Redesigning a three-helix minibinder against a HEAT repeat protein from Actinomadura

The target is a HEAT repeat domain-containing protein from Actinomadura, and the chain modelled here may be only one domain of it. HEAT repeats are pairs of helices that stack side by side, and the surfaces they form often serve as docking sites for other proteins.

Target sequence: MREHADAYAGELIGEFAAEADDGLRCLLLELIAEARAPEALGVFRDQLESPDESLRFWAVRGLEMLDSREAEQVLERAREDGWIA
Starting binder, 92 residues: SVEEILVPLFRLALRVFRKIYRRIKKAKEEKDKELKEELAEEVVEIFKKFFEEALEKVEEKVDDEEEKREARRIIRAFFSLMIRIQLRELRQ

Predicted structure:
Amino acid sequence: MREHADAYAGELIGEFAAEADDGLRCLLLELIAEARAPEALGVFRDQLESPDESLRFWAVRGLEMLDSREAEQVLERAREDGWIA
Amino acid sequence: SVEEILVPLFRLALRVFRKIYRRIKKAKEEKDKELKEELAEEVVEIFKKFFEEALEKVEEKVDDEEEKREARRIIRAFFSLMIRIQLRELRQ
Repeated sequence: MREHADAYAGELIGEFAAEADDGLRCLLLELIAEARAPEALGVFRDQLESPDESLRFWAVRGLEMLDSREAEQVLERAREDGWIA
Repeated sequence: SVEEILVPLFRLALRVFRKIYRRIKKAKEEKDKELKEELAEEVVEIFKKFFEEALEKVEEKVDDEEEKREARRIIRAFFSLMIRIQLRELRQ
């Protein structure tokens, strides 16, 4: 399987990084989570510490949907640090 | 590749998605019920048009039936999600 949902996942990640509106960022993060793109791991990890509850929610969902060892380790660490339940 | 064929359309669709979101936000802030109803119809029409154009490009440019089938699945998922998310935003 090619890693290449990448081209439109890359577009989504770029739009998320450039967007200042938290509401739109949540919608973009939801789209990124549904894309199941491994390259989004860092994006989800960074949003686990967001003061915005909806961004934290989609960060957790995105990591769960990736379903990789790396994503699970990120989730476990965040639980230990108290950022998520 | 299928992604190379579709990326320009996805990019354009994302720009439109952002524009529509901002119009939805303004309509909600102003409590403009007529505009919200118009936007709901517009969301469906615009992203359905993107969906149809994307399918047309796949039929035209992609020869392999397995690749066509995969591309149609991706297109359907992507644009239906864009519609569903914006309609949900309108209803909040």

Everything said here about structure and binding comes from computed models, and nothing was measured at the bench.

In the starting model, the binder laid helix 1 and helix 3 against the target. The site had two characters. One part was greasy: the target's L24, L27 and L31, with A7, Y8 and L12 nearby. The other was acidic: the target's E11, E15, E19, D21, E30 and E34. The binder answered in kind. From helix 1, F17 and Y21 covered the leucines and F10 lay against Y8, while R11, R18, R22 and K25 formed salt bridges with the acids. From helix 3, I74 met Y8, L81 and I85 covered L31 and its neighbors, and R88 paired with E30. Each round below changed the best design so far, called the parent.

The first mutation was E67->D, near the start of the binder's helix 3. Basically, it was predicted to push binding nowhere, and the parent stayed as it was. E67 had no steady contact with the target. D67 did touch the target's M1, but the binder's E3 now sat close to the target's E3, a pairing of like charges. That repulsion may have offset the small gain.

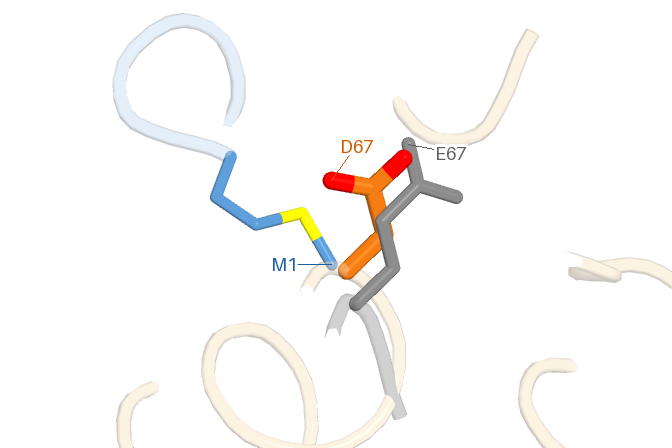
Close-up of E67->D with the target's M1, the old side chain in gray, the new one in orange and the target in blue. In every panel, a dashed line is a polar contact in that particular model; a bond that most other predictions lack is treated as absent in the text.

The next round tried Y21->W, in the binder's helix 1. For the binder carrying it, the association with the target was predicted to be strongly disfavored relative to the parent, which was kept. Y21 had hydrogen-bonded to the target's D21 and covered G23, L24 and L27. With W21 the model gave no dependable placement of the binder, so there were no new contacts to read. Tryptophan is bulkier than tyrosine, and the likely problem is that this spot had no room for it.

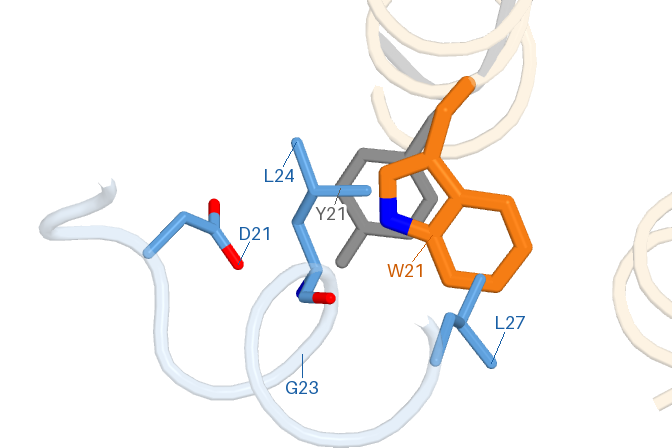
Close-up of Y21->W, the variant laid onto the earlier design's pose, with the target's D21, G23, L24 and L27.

R11->S followed, also in helix 1. Should the binder carry it, its affinity for the target was expected to fall, so the parent stood. R11 had lain against the target's E11 and formed a salt bridge with it. S11 only grazed that residue. Serine is short and uncharged, so the loss of the charge pairing probably explains the drop.

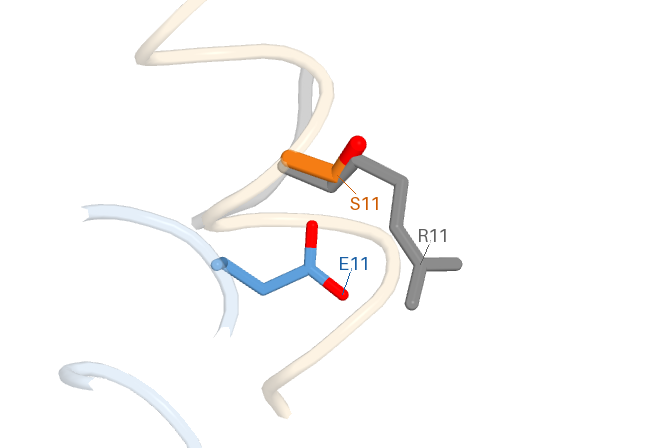
Close-up of R11->S with the target's E11.

Two turns further along helix 1, the mutation was R18->Y. Predicted affinity for the target after R18->Y: greatly reduced, and the parent was retained. R18 had bridged two target acids, E15 and E19, and covered L24 as well. The variant had no trustworthy pose. Tyrosine can cover a leucine, but it has no positive charge to offer two glutamates, and that is the plainest reading of the failure.

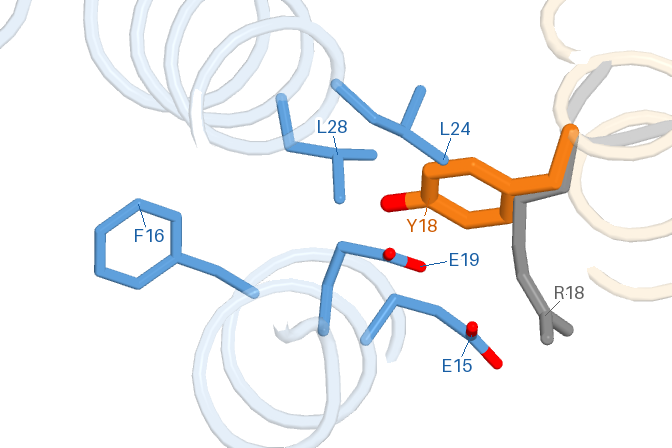
Close-up of R18->Y, the variant laid onto the earlier design's pose, with the target's E15, F16, E19, L24 and L28.

E3->P came next, close to the start of helix 1. Basically, it was predicted to push binding downward, and the parent was unchanged. E3 had rested on the target's A7. P3 lost that contact and made only a slight one with H4, while the binder's R11 no longer lay against E11. Proline is compact and reaches less far than glutamate, which may be why the contact with A7 was lost.

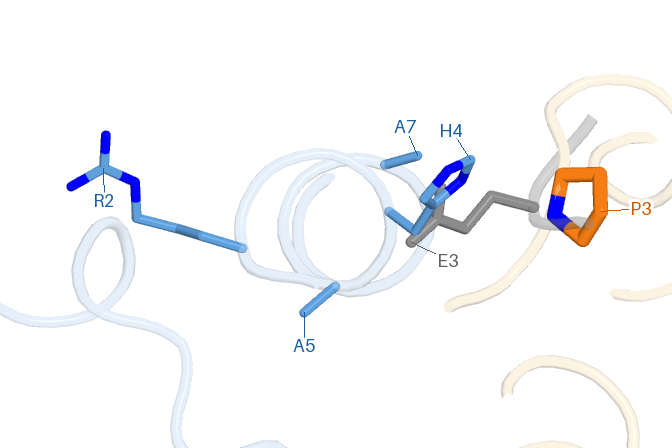
Close-up of E3->P with the target's R2, H4, A5 and A7.

Position 11 was then changed again, this time by R11->G. For the binder carrying it, the association with the target was predicted to be disfavored relative to the parent, which remained in place. The salt bridge to the target's E11 was gone, and G11 left only a trace of contact there. Glycine has no side chain to carry a charge, so the result fits the same inference as R11->S.

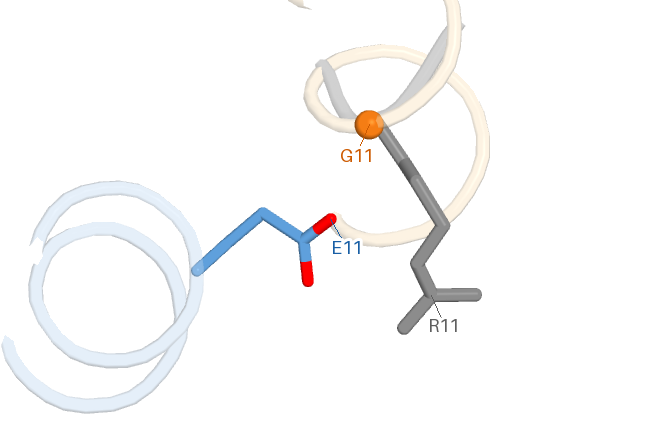
Close-up of R11->G with the target's E11.

On helix 3, the mutation was I85->R. Should the binder carry it, its affinity for the target was expected to fall sharply, and the parent was kept. I85 had sat against the target's L27, E30 and L31. The model could not place the variant reliably. The likely reason is that a charged arginine is poorly suited to a spot lined by two leucines, even with E30 close by.

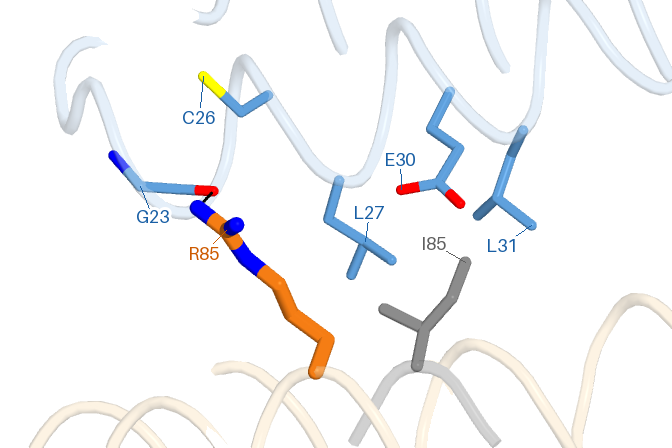
Close-up of I85->R with the target's G23, C26, L27, E30 and L31.

S1->T altered the first residue of the binder, in the loop before helix 1. Predicted affinity for the target after S1->T: unchanged, and the parent carried on. Neither S1 nor T1 held a steady contact with the target. The two side chains are also alike, both small and polar, so little difference would be expected.

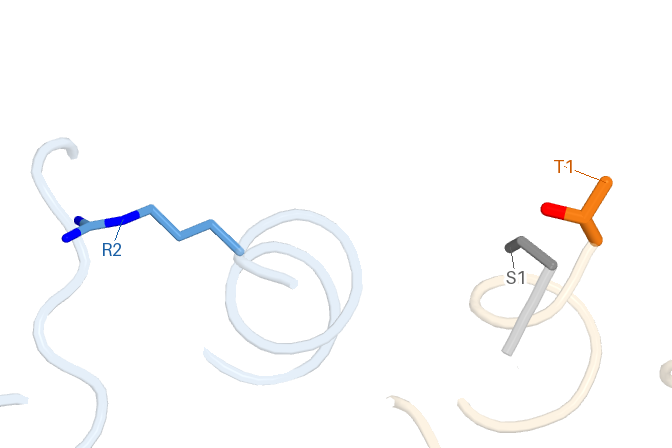
Close-up of S1->T with the target's R2.

A third substitution at position 11 was R11->L. Basically, it was predicted to push binding downward, and the parent stayed. Unlike serine and glycine, L11 still lay firmly against the target's E11, but it could not form the salt bridge. The binder's R18 gained a hydrogen bond to the backbone of E15, while L14 lost its contact with E11, and F17 lost L24 and L31. All three replacements at this position lacked the positive charge, which points to charge, more than bulk, as what E11 calls for.

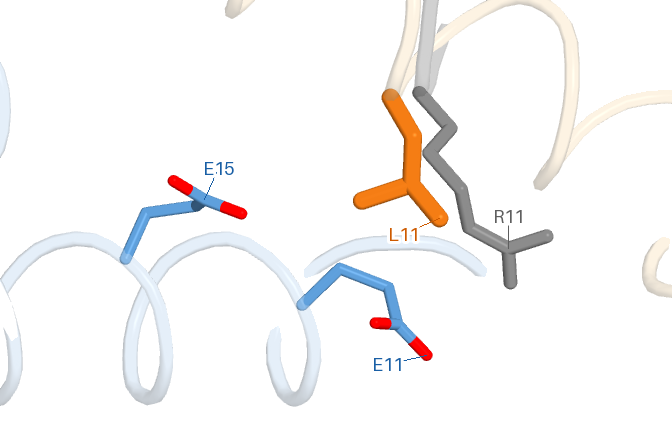
Close-up of R11->L with the target's E11 and E15.

F17->M was made in the middle of the helix 1 face. For the binder carrying it, the association with the target was predicted to be disfavored relative to the parent, which was left alone. F17 had covered the target's L24, L27 and L31. M17 made only light contact with L24, L28 and L31, and the binder's L14 lost its hold on E11. Methionine is greasy too, but it lacks the broad aromatic ring, which probably filled this leucine patch better.

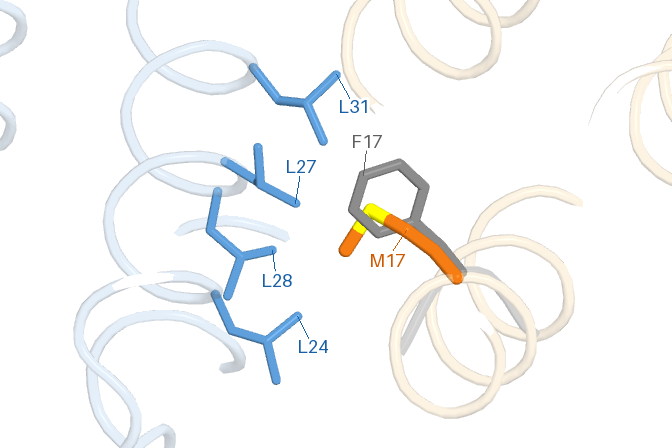
Close-up of F17->M with the target's L24, L27, L28 and L31.

F10->M lay two turns earlier on the same helix. Should the binder carry it, its affinity for the target was expected to hold steady, so the parent was not replaced. M10 kept the contact with the target's Y8 that F10 had made. The binder's R11 stopped lying against E11, apparently at little cost. One greasy side chain had stood in for another, which may be why so little changed.

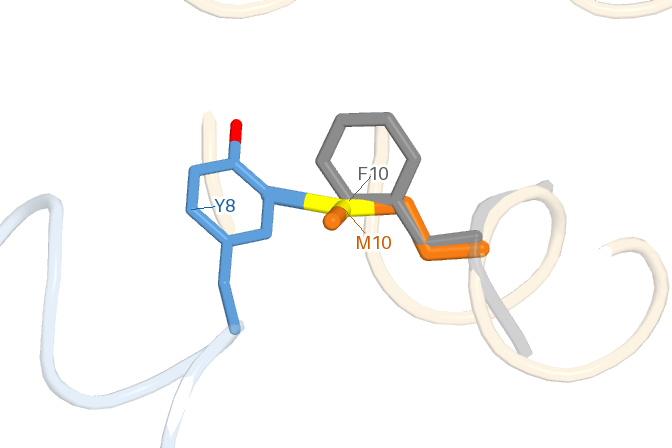
Close-up of F10->M with the target's Y8.

Position 85 was revisited with I85->K. Predicted affinity for the target after I85->K: greatly reduced, and the parent held. As with arginine, no reliable pose emerged, and the contacts of I85 with the target's L27, E30 and L31 had nothing dependable to replace them. Lysine is also charged, so the same mismatch with the leucines is the likely cause.

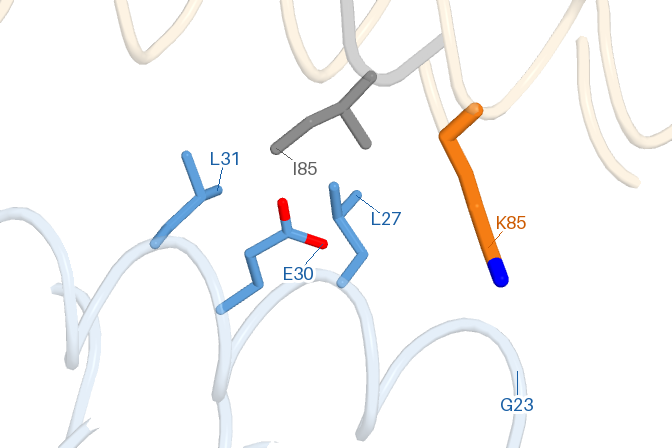
Close-up of I85->K with the target's G23, L27, E30 and L31.

R72->M was made on helix 3, away from the target. Basically, it was predicted to push binding upward, and the design with M72 became the new parent. Neither R72 nor M72 had a steady contact with the target, so the contacts do not explain the gain.

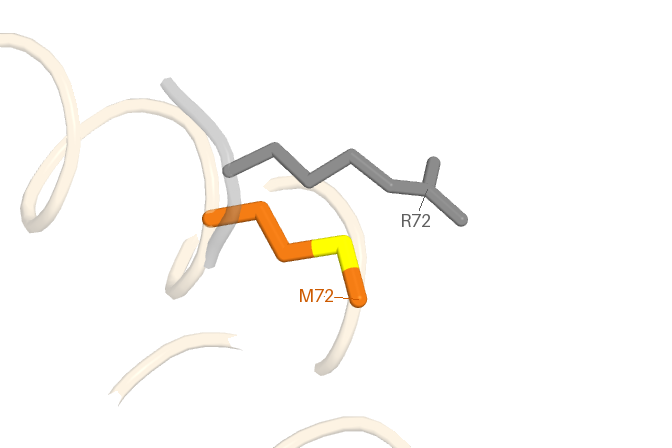
Close-up of R72->M, with no target residue close enough to be drawn.

With M72 in place, F78->H was tried on helix 3. For the binder carrying it, the association with the target was predicted to be on par with the parent, which was kept. In this parent, F78 lay against the target's Y8 and L12. H78 kept Y8 but lost L12, and the binder's I74 lost its contacts with H4 and Y8. Histidine is still aromatic, which may have helped it hold Y8, but the contacts do not show why the other losses cost so little.

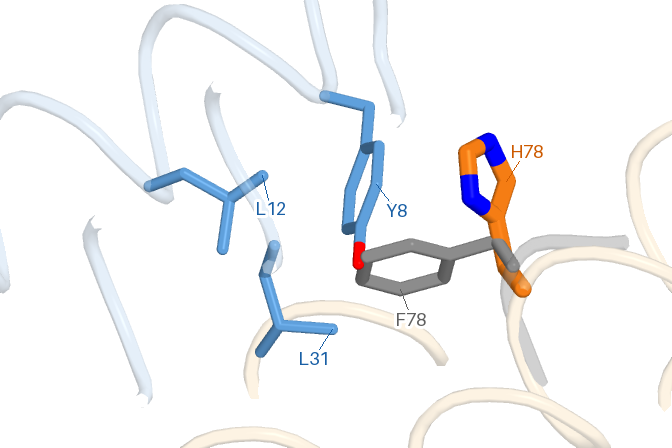
Close-up of F78->H with the target's Y8, L12 and L31.

F10->I returned to helix 1. Should the binder carry it, its affinity for the target was expected to rise, and I10 was carried forward alongside M72. I10 kept the target's Y8 and added E11. The binder's Y21 now also lay against D21 and gained a hydrogen bond to the backbone of L24. Isoleucine is greasy but smaller than phenylalanine, and may have let the helix settle more closely.

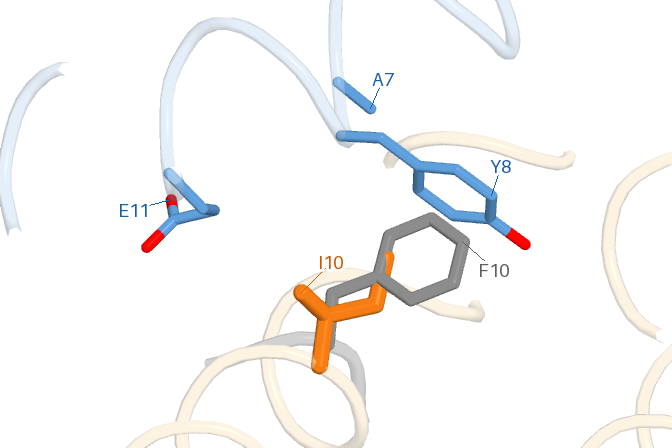
Close-up of F10->I with the target's A7, Y8 and E11.

The next mutation, F78->L, was made in that updated parent. Predicted affinity for the target after F78->L: improved, so L78 joined I10 and M72 in the new parent. L78 touched the target's Y8, just as F78 had. Around it, the binder's F17 gained L28, E70 gained H4 and M82 gained L31, while the binder's E3 no longer sat close to the like-charged D6. A smaller greasy side chain may have allowed this better fit.

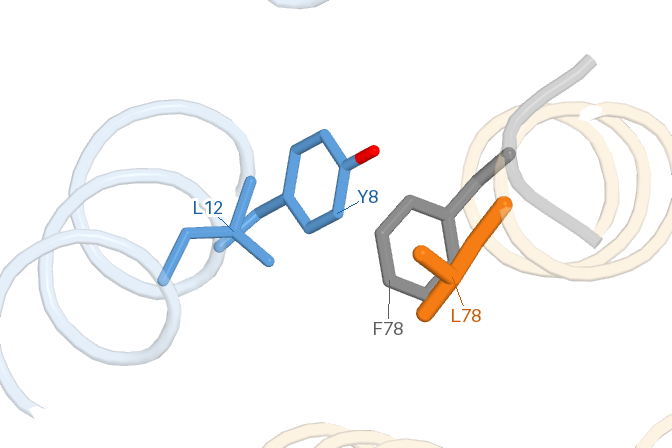
Close-up of F78->L with the target's Y8 and L12.

I74->L was tested one turn before that position. Basically, it was predicted to push binding nowhere, and the parent kept I74. Both side chains lay against the target's H4 and Y8. Leucine and isoleucine are equally greasy and the same size, which fits the lack of change.

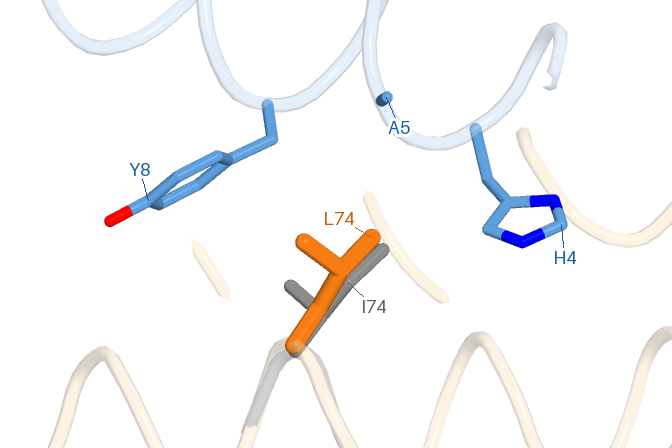
Close-up of I74->L with the target's H4, A5 and Y8.

A77->K was also made on helix 3. For the binder carrying it, the association with the target was predicted to be on par with the parent, so A77 stayed. A77 had no steady contact, whereas K77 made a hydrogen bond to the backbone of the target's E34. A long, flexible lysine may pay for such a bond with lost freedom, leaving little net gain.

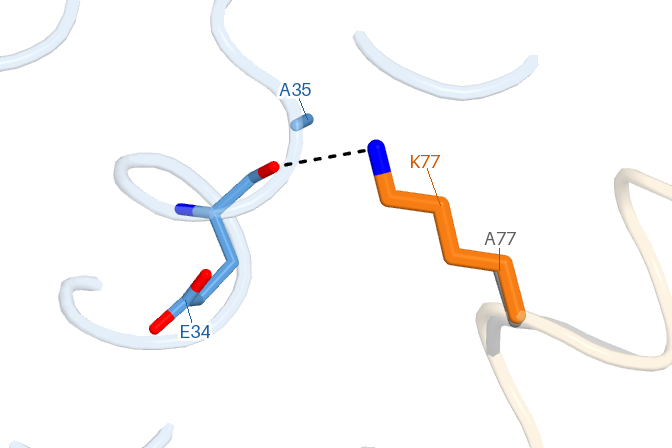
Close-up of A77->K with the target's E34 and A35.

The best design overall was therefore the starting binder with R72->M + F10->I + F78->L, and its predicted binding was far better than that of the start.

Final binder: SVEEILVPLIRLALRVFRKIYRRIKKAKEEKDKELKEELAEEVVEIFKKFFEEALEKVEEKVDDEEEKREAMRIIRALFSLMIRIQLRELRQ

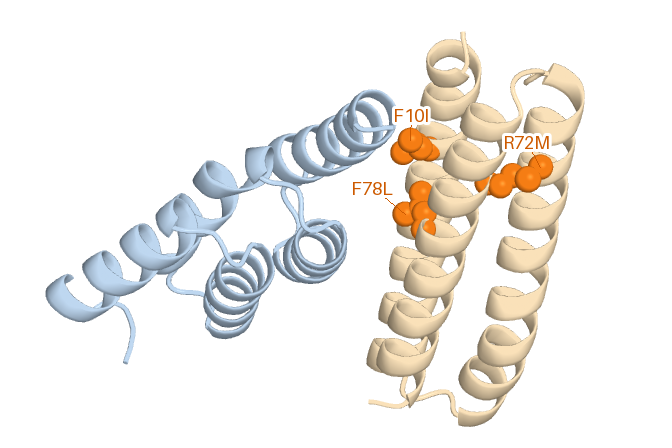
The whole final complex, with the target in pale blue, the binder in pale orange and the side chains that differ from the start as orange spheres.

For this target, the predictions favor a binder that matches grease with grease and acid with positive charge. The leucine patch of L24, L27, L28 and L31 is covered by the binder's F17, Y21, L81 and I85. Position 17 favored phenylalanine over methionine, position 21 favored tyrosine over tryptophan, and position 85 favored isoleucine over either charged residue tried. Around the target's H4 and Y8, the predictions favor greasy side chains of moderate size: isoleucine at position 10, leucine at 78, and either isoleucine or leucine at 74.

Along the acidic edge, R11 is best kept to pair with the target's E11, since serine, glycine and leucine all did worse in its place. R18 is best kept for E15, as tyrosine there was strongly disfavored. K25 with D21, R84 with E34 and R88 with E30 follow the same logic in the final model, though none of these was varied. The things to avoid are charge against the leucines, extra bulk at position 21, loss of the positive charge at position 11, and proline at position 3. The gain from R72->M is a reminder that a position off the interface can matter too, for reasons the contacts do not reveal.